# Mutations in a minibinder against response regulator MprA

The target was the response regulator MprA from Pirellulaceae, or possibly one domain of it.

Target sequence: MTPRLLISDDDQALRQSLAEAMERIGFEVILAADGQEAFEVLAVTPVHLALVDVHMPRLSGLQLIERLRESQLQLPCILMSAALDESIRHEAAAMRVFRIIGKPFRLAEIAKTVQLGLAEHYGWAG

Starting minibinder: MRRFLVRMKIPKKDNMKFQDLVHKRSSPKLKLNQPNYEKDEDPDISIADVYVKTDDYSLEEIRKVFEEIAEEGNIEIISIEVEELESEENQ

The predicted pose of the binder on its target:
Amino acid sequence: MTPRLLISDDDQALRQSLAEAMERIGFEVILAADGQEAFEVLAVTPVHLALVDVHMPRLSGLQLIERLRESQLQLPCILMSAALDESIRHEAAAMRVFRIIGKPFRLAEIAKTVQLGLAEHYGWAG
Amino acid sequence: MRRFLVRMKIPKKDNMKFQDLVHKRSSPKLKLNQPNYEKDEDPDISIADVYVKTDDYSLEEIRKVFEEIAEEGNIEIISIEVEELESEENQ
């Protein structure tokens, strides 16, 4: 069973680098360029974990996750943000976000965090 | 549309497969949400909650759908409960 990841970030270069790193590990990757596109993908495509940028057009990462939780969907999500404050951390915790990672980050750190989320949520061992 | 909750205990290792099979079985006449997983006291077992919307399936037919999903995936059903959810609708 191949894990399927959503990567949602409006930075095309970062989105592409993340996709390549995850695919190299053996994951299937589905891309979205903003929060509204991510929401639409999630409505029709089964995804096991989402990497979501906080700051995106149309819907922010926090707004996206809020809508998912309102729809009774507890998809494990990793938030990525260049700017974190206590308000964002509190809101993410209330919505049961799996992890928050500050930008800039190493691709290996993201990969490790994704694998941890899959293991914790699905018992996935690689 | 009538709403139901399916609550299943299954081996945690089967969560990803179960999720994909539930999605595969979902249709306009039987709308199955992606499972939400909660921890059981046994770390190798998960509690999978699936919200269901349908006007075409009875509670017993919904139970059978999930038994078929588990059979297709060779997934042990440790327990299964199906409950119709009450919605206060002013008609």

All structures and binding effects described here were predicted by computation rather than measured.

Trial 1. K17A/I78K changed binder Lys17, a first-helix residue that grazed target Met1, and Ile78, which lay in the fourth strand without a steady target contact. The pair was predicted to be tolerated, with no clear gain, and the starting design remained the running best. Ala17 still grazed Met1, and Lys78 found no partner.

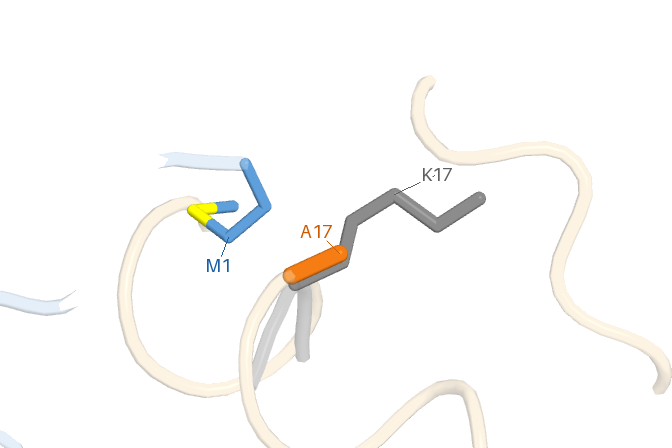
K17A beside target Met1, with the old side chain in gray, the new one in orange and target residues in blue. Each close-up shows one of several predicted models, with close polar atoms joined by dashes; a bond that most other predictions lack is treated as absent in the text.

Trial 2. K17A/S27T again shortened Lys17 near target Met1, and replaced Ser27, a binder loop residue with no lasting target contact. The variant was about level by the score and was not retained. Contacts were unchanged, suggesting that the long, charged side chain at position 17 contributed little.

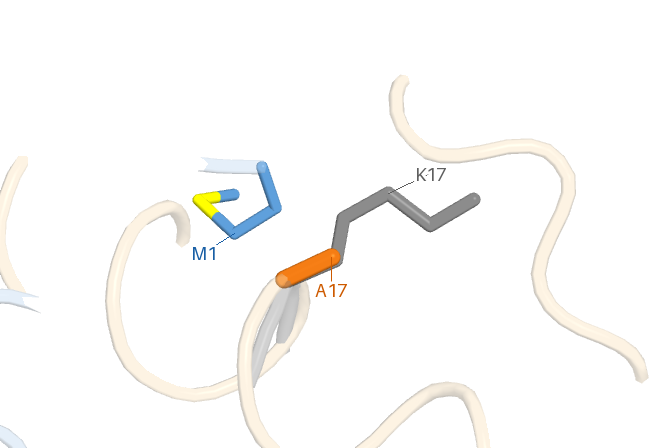
K17A with the neighboring target residue Met1.

Trial 3. M16E/N33Y altered first-helix Met16, which packed against target Met1, Pro3, His48, Tyr122 and Trp124, and loop residue Asn33, which brushed target Ser71 and Gln72. The combination was predicted to be severely damaging and was discarded. No reliable binding pose emerged. Burying a carboxylate among largely nonpolar groups is costly, making M16E the likelier cause, although it was not tested alone.

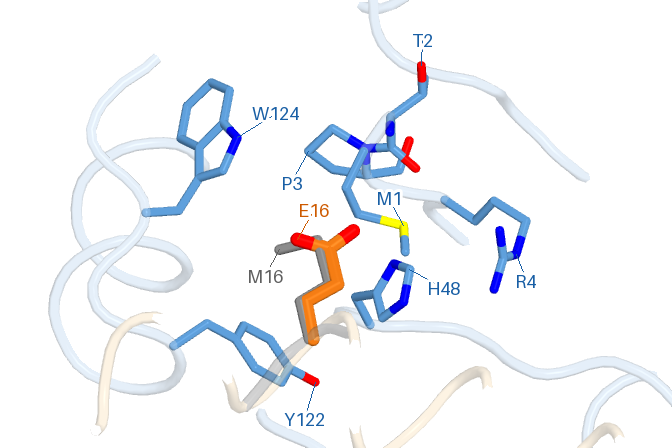
M16E, laid onto the earlier design's pose, among target Met1, Pro3, His48, Tyr122 and Trp124.

Trial 4. D20E/V22A/H23E fell within the binder's first helix. Asp20 formed a salt bridge with target Arg4, hydrogen-bonded to His48 and packed against Met1; His23 rested on target Pro46, and Val22 had no steady contact. The variant was inferior by the score and was dropped. Its placement on the target was uncertain. Glutamate preserves the charge of aspartate, but its extra length may have misaligned the polar contacts.

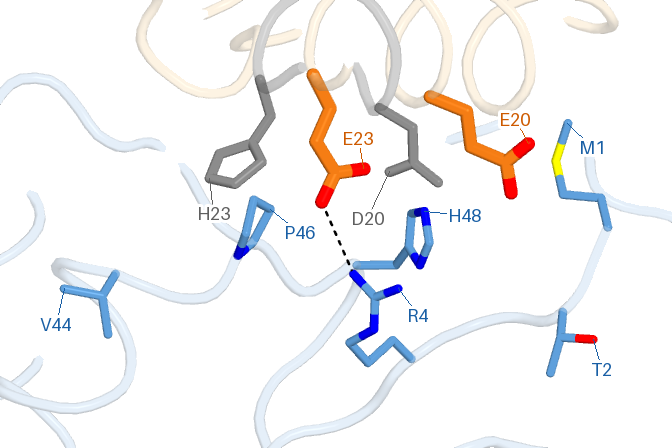
D20E and H23E near target Met1, Arg4, Pro46 and His48.

Trial 5. K13Y/N33Q replaced two binder residues at the margin of the site: first-helix Lys13, close to target Tyr122, and Asn33, close to target Ser71 and Gln72. The mutations were predicted to be tolerated but brought no advantage, so the running best stood. Tyr13 only grazed Tyr122. Gln33 gained a hydrogen bond to the Gln72 backbone, while binder Gln19 lost its packing against Tyr122, and these effects may have canceled.

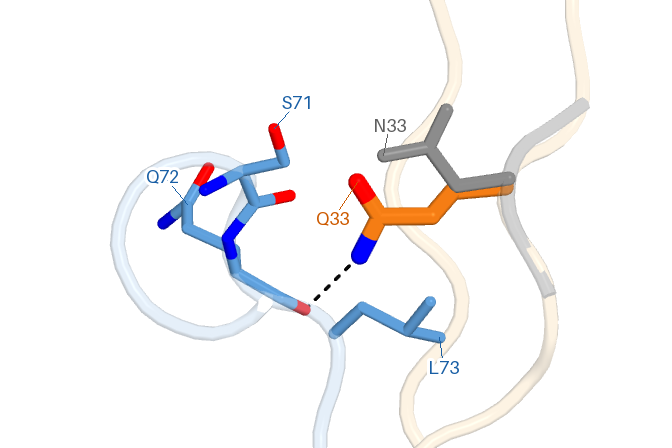
N33Q alongside target Ser71, Gln72 and Leu73.

Trial 6. K12F/Q19R exchanged two first-helix residues that bonded to the target's main chain. Lys12 hydrogen-bonded to the backbone of Glu120 and lay against Gly123, while Gln19 bonded to the backbone of Val47 and packed against Tyr122. Predicted to be damaging, the pair was rejected. The model could not settle on a pose. Phenylalanine cannot donate a side-chain hydrogen bond, and arginine may have been too long or too charged for position 19.

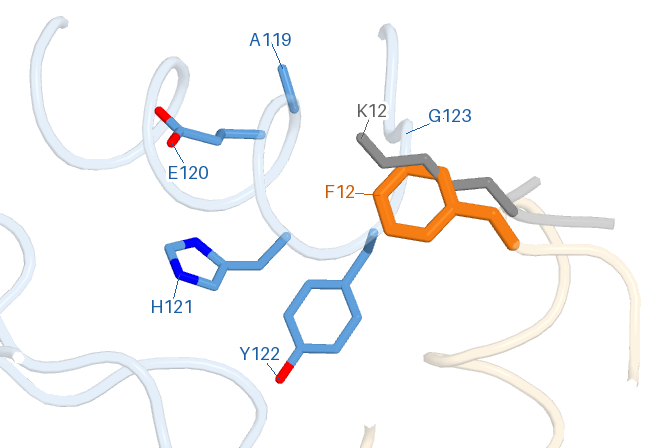
K12F next to target Glu120, His121, Tyr122 and Gly123.

Trial 7. K12Y/K13M changed Lys12, the binder's contact with target Glu120 and Gly123, together with Lys13, which lightly touched target Tyr122. This variant was far inferior by the score and was set aside. Again, no dependable pose was found. Since position 13 had accepted tyrosine, the loss of Lys12 seemed the more probable cause; its amine may suit the exposed carbonyls at the end of the target helix.

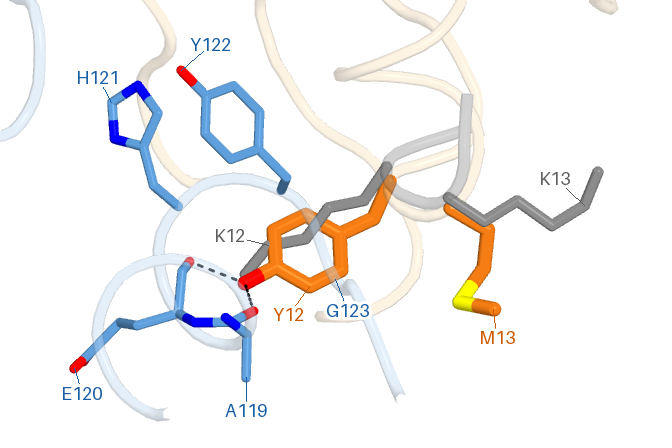
K12Y and K13M near target residues Ala119 to Gly123.

Trial 8. K13E/N36T reversed the charge of Lys13, at the edge of target Tyr122, and replaced second-strand Asn36, which hydrogen-bonded to the backbone of target Gln72 and Gln74 and packed against Gln74. The pair was predicted to be damaging and went no further. The complex could not be modelled with confidence. Short, branched threonine may have fitted the target loop poorly, though the new charge could also have contributed.

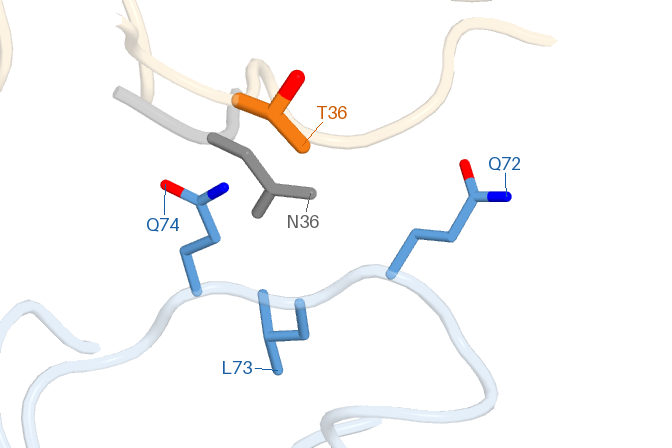
N36T facing target Gln72, Leu73 and Gln74.

Trial 9. K17A/Q19I combined the shortening of Lys17, near target Met1, with replacement of Gln19, which bonded to the target's Val47 backbone and packed against Tyr122. The modelled interface improved greatly, and the variant became the running best. Ile19 packed against both His48 and Tyr122, and binder Gln34 took over hydrogen bonding to the Val47 backbone, although binder Asp20 lost its bond to His48. K17A had appeared neutral in earlier pairings, so the gain probably came from placing a nonpolar side chain against these target rings.

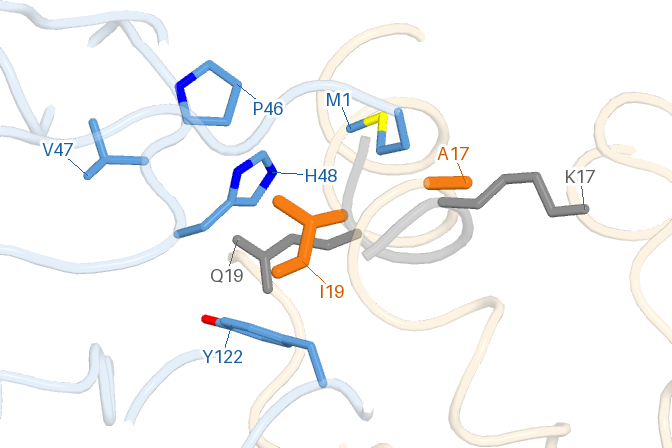
Q19I and K17A with target Met1, Pro46, Val47, His48 and Tyr122.

Trial 10. K12M/N36S was made on this new background. Binder Lys12 bonded to the target's Glu120 backbone and packed against Tyr122 and Gly123; Asn36 bonded to the Gln72 and Gln74 backbone and packed against Leu73 and Gln74. The modelled interface deteriorated, and neither mutation was kept. Met12 lay against His121 and Tyr122 but made no hydrogen bond. Ser36 preserved the backbone bonds but lost the packing against Leu73. Either loss could have accounted for the decline.

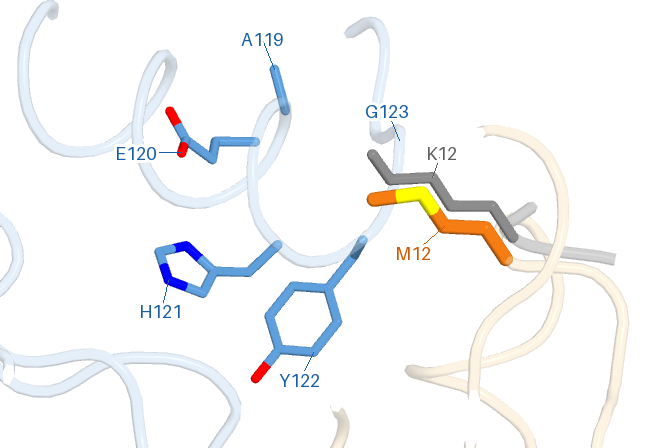
K12M beside target residues Ala119 to Gly123.

Trial 11. Q34A/Y51H reduced the size of loop residue Gln34, which bonded to the target's Val47 backbone and packed against Leu73, and third-strand Tyr51, which rested on target Gln72. By the score, the result was inferior to the running best and was discarded. Ala34 and His51 barely reached Leu73 and Gln72, respectively, and binder Lys39 lost its salt bridge with target Glu120. Recovery of the bond from binder Asp20 to His48 apparently did not compensate.

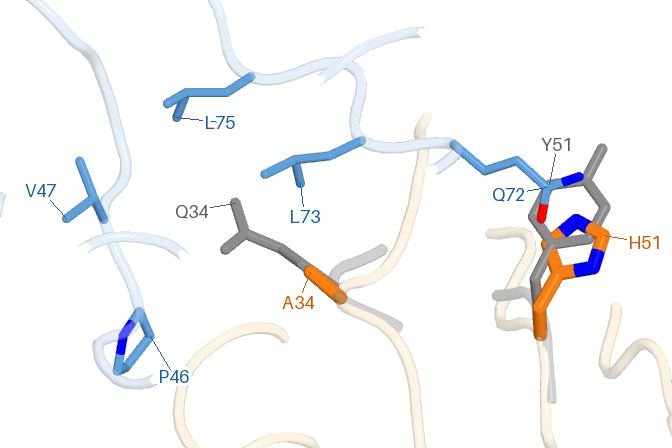
Q34A and Y51H near target Val47, Gln72 and Leu73.

Trial 12. P11L/I78K changed Pro11 in the binder's first strand and Ile78 in its fourth, neither of which touched the target consistently. The pair was predicted to be advantageous and was carried forward. Neither new residue made a steady contact, but binder Asp20 regained its hydrogen bond to target His48. The effect was presumably indirect: removing proline may have adjusted the approach to the first helix, though the mutations were not separated on this background.

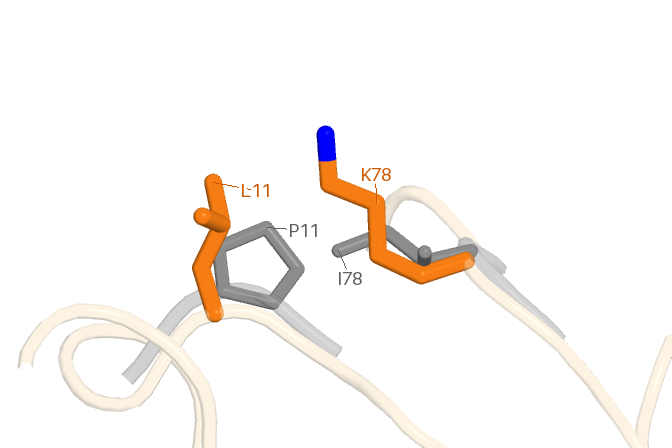
P11L and I78K, with no target residue close enough to be drawn.

Trial 13. A17E/Q34Y/K39S replaced Ala17, which grazed target Met1; Gln34, which contacted target Val47 and Leu73; and second-strand Lys39, which formed a salt bridge with target Glu120. The variant proved inferior by the score and was not adopted. Glu17 still only grazed Met1. Tyr34 kept the Val47 backbone bond and packed against Leu73 and Leu75, and binder His23 gained packing and a backbone bond at target Val44. Ser39 had no steady partner, so the missing salt bridge may have outweighed these additions.

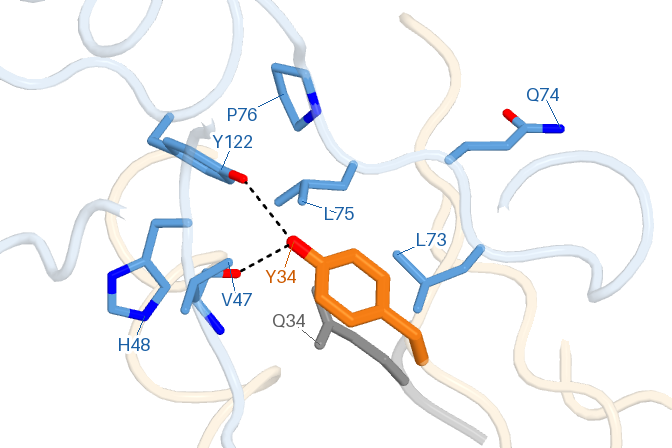
Q34Y among target Val47, Leu73, Gln74 and Leu75.

Trial 14. M16W/D20E/H23E changed Met16 in the target pocket lined by Met1, Pro3, His48, Tyr122 and Trp124, along with Asp20, the partner of target Arg4 and His48, and His23, which rested on target Pro46. The modelled interface deteriorated sharply, leaving the running best unchanged. Trp16 kept the pocket contacts and added hydrogen bonds to the Met1 and Tyr122 backbone, and Glu23 stayed on Pro46. However, Glu20 lost its salt bridge and hydrogen bond, and binder Lys12 and Ile19 stopped packing against Tyr122 and His48, respectively. The bulky indole may have displaced the helix.

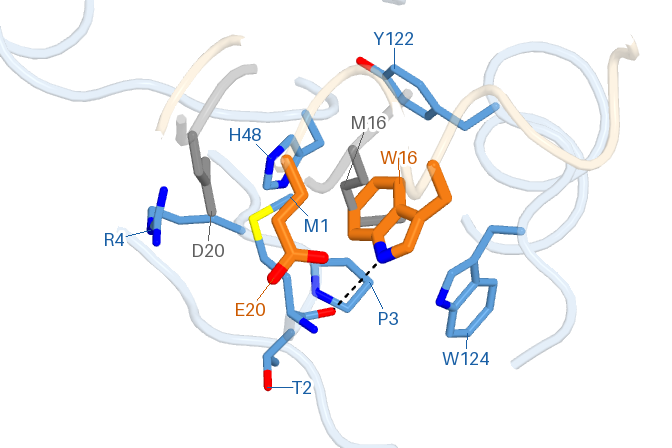
M16W and D20E with target Met1, Pro3, Arg4, His48, Tyr122 and Trp124.

Trial 15. D14Q/N15A/K31P included first-helix Asn15, which hydrogen-bonded to the backbone of target His121 and packed against Tyr122. Its neighbor Asp14 and loop residue Lys31 had no steady target contacts. The variant was superior by the score and became the running best. Ala15 merely brushed Tyr122, and Gln14 and Pro31 made no lasting contacts, so the contacts did not explain the gain. Glutamine and alanine may have stabilized the helix, or proline may have stiffened the loop.

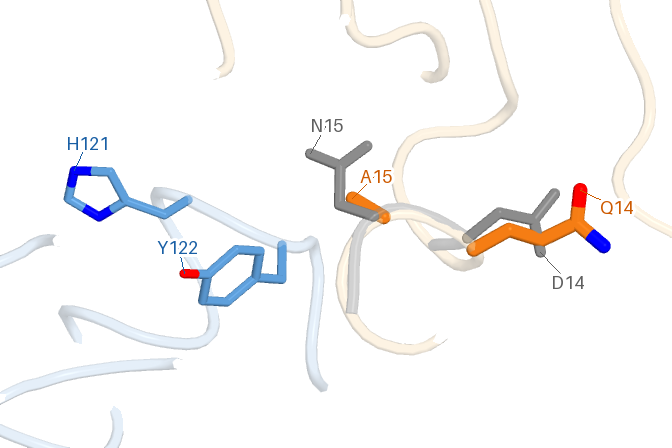
N15A and D14Q near target His121 and Tyr122.

Trial 16. D20N/Y51W neutralized binder Asp20, which engaged target Met1, Arg4 and His48, and enlarged Tyr51, which packed against target Gln72. These mutations were predicted to be damaging and were dropped. Trp51 maintained its packing, whereas Asn20 only skimmed Met1, Arg4, Pro46 and His48. Together with the glutamate variants, this suggested that position 20 needed both the charge and the length of aspartate.

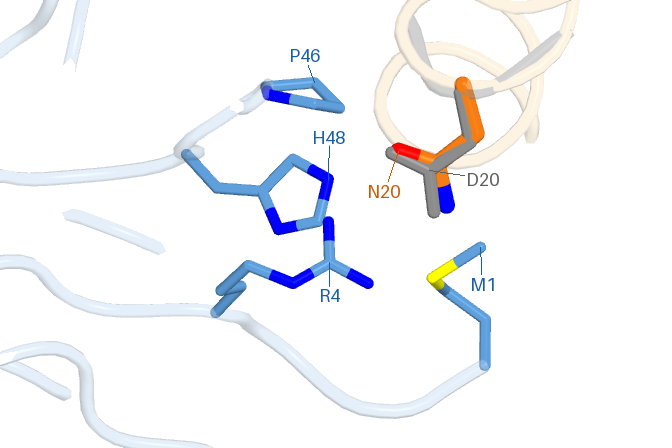
D20N beside target Met1, Arg4, Pro46 and His48.

Trial 17. A17V/N36F/E38D changed Ala17 near target Met1 and two second-strand residues: Asn36, which gripped the target loop from Gln72 to Gln74, and Glu38, which formed a salt bridge with target Arg96. The variant was markedly inferior by the score and was rejected. Val17 packed against Met1, and binder Ala15 against Tyr122. Phe36 retained only its packing on Gln74, and Asp38 no longer reached Arg96. The lost hydrogen bonds and salt bridge probably mattered more than the added nonpolar contact.

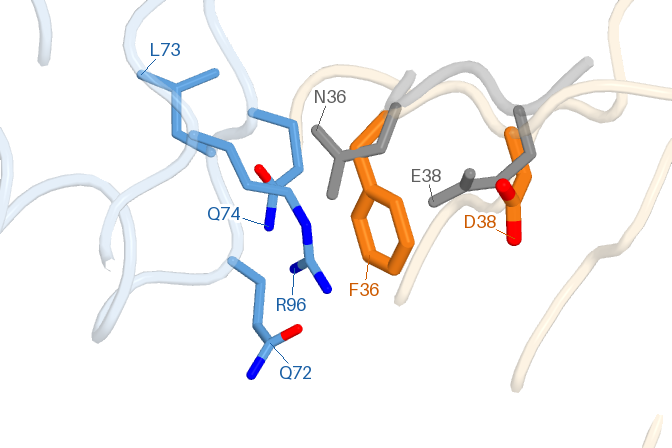
N36F and E38D with target Gln72, Leu73, Gln74 and Arg96.

Trial 18. M16F/N33G/K39D replaced Met16 in the pocket around target His48 and Tyr122, Asn33 near target Ser71 and Gln72, and Lys39, the salt-bridge partner of target Glu120. The combination was predicted to be strongly damaging and was not kept. Phe16 held the pocket contacts and also reached Thr2, while binder Ala15 and Gln34 gained packing against Tyr122 and Pro46, respectively. Gly33 had no steady contact, Asp39 lost the salt bridge, and binder Asp20 lost its bond to His48. Repulsion between Asp39 and Glu120, or crowding by the rigid phenyl ring, could have been responsible.

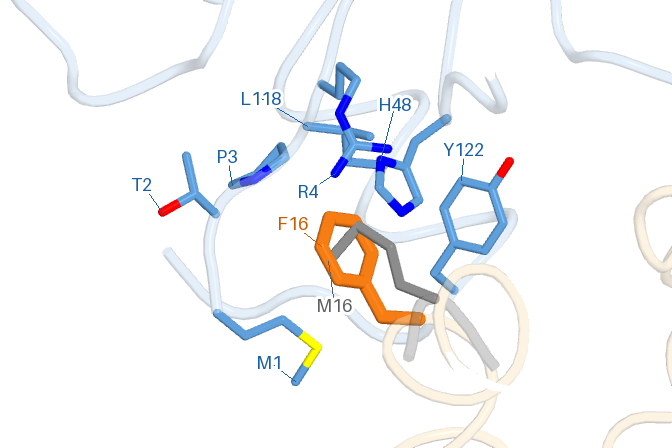
M16F among target Met1, Thr2, Pro3, His48 and Tyr122.

The best design overall came from trial 15 and carried P11L/D14Q/N15A/K17A/Q19I/K31P/I78K. It was far superior to the starting design by the score, and its interface was predicted with confidence.

Final minibinder: MRRFLVRMKILKKQAMAFIDLVHKRSSPKLPLNQPNYEKDEDPDISIADVYVKTDDYSLEEIRKVFEEIAEEGNIEIKSIEVEELESEENQ

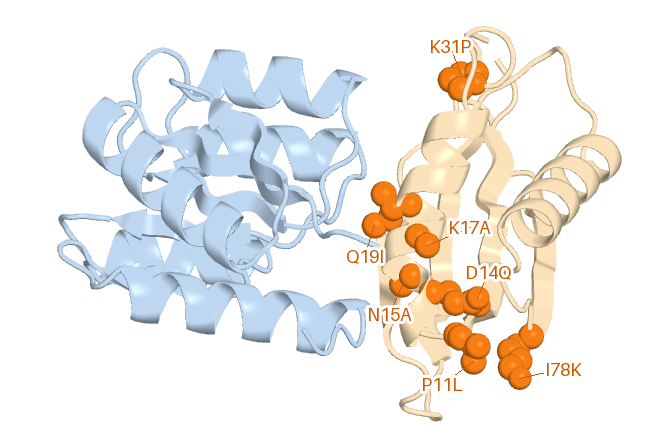
The final complex, with the target in pale blue, the binder in pale orange and side chains that differ from the start as orange spheres.

For this target, the predictions favored a nonpolar center on the binder's first helix. Flexible Met16 filled the pocket formed by target Met1, Pro3, His48, Tyr122 and Trp124, with Ile19 packed against His48 and Tyr122. Polar contacts surrounded this center: binder Lys12 to the target's Glu120 backbone, Asp20 to Arg4 and His48, Gln34 to the Val47 backbone, and Asn36 to the Gln72 and Gln74 backbone. Binder Glu38 and Lys39 supplied charges complementary to target Arg96 and Glu120, while the rings of His23, Tyr37 and Tyr51 covered target Pro46, Tyr122 and Gln72, respectively.

The predictions disfavored variants with a charged or aromatic residue at binder position 16, a replacement for Lys12, Asp20 or Asn36, or a broken salt bridge at position 38 or 39. Extra packing did not rescue designs that had lost these polar contacts, whereas some mutations outside the contact surface accompanied gains. Because every trial combined mutations, these preferences for individual positions remain inferences.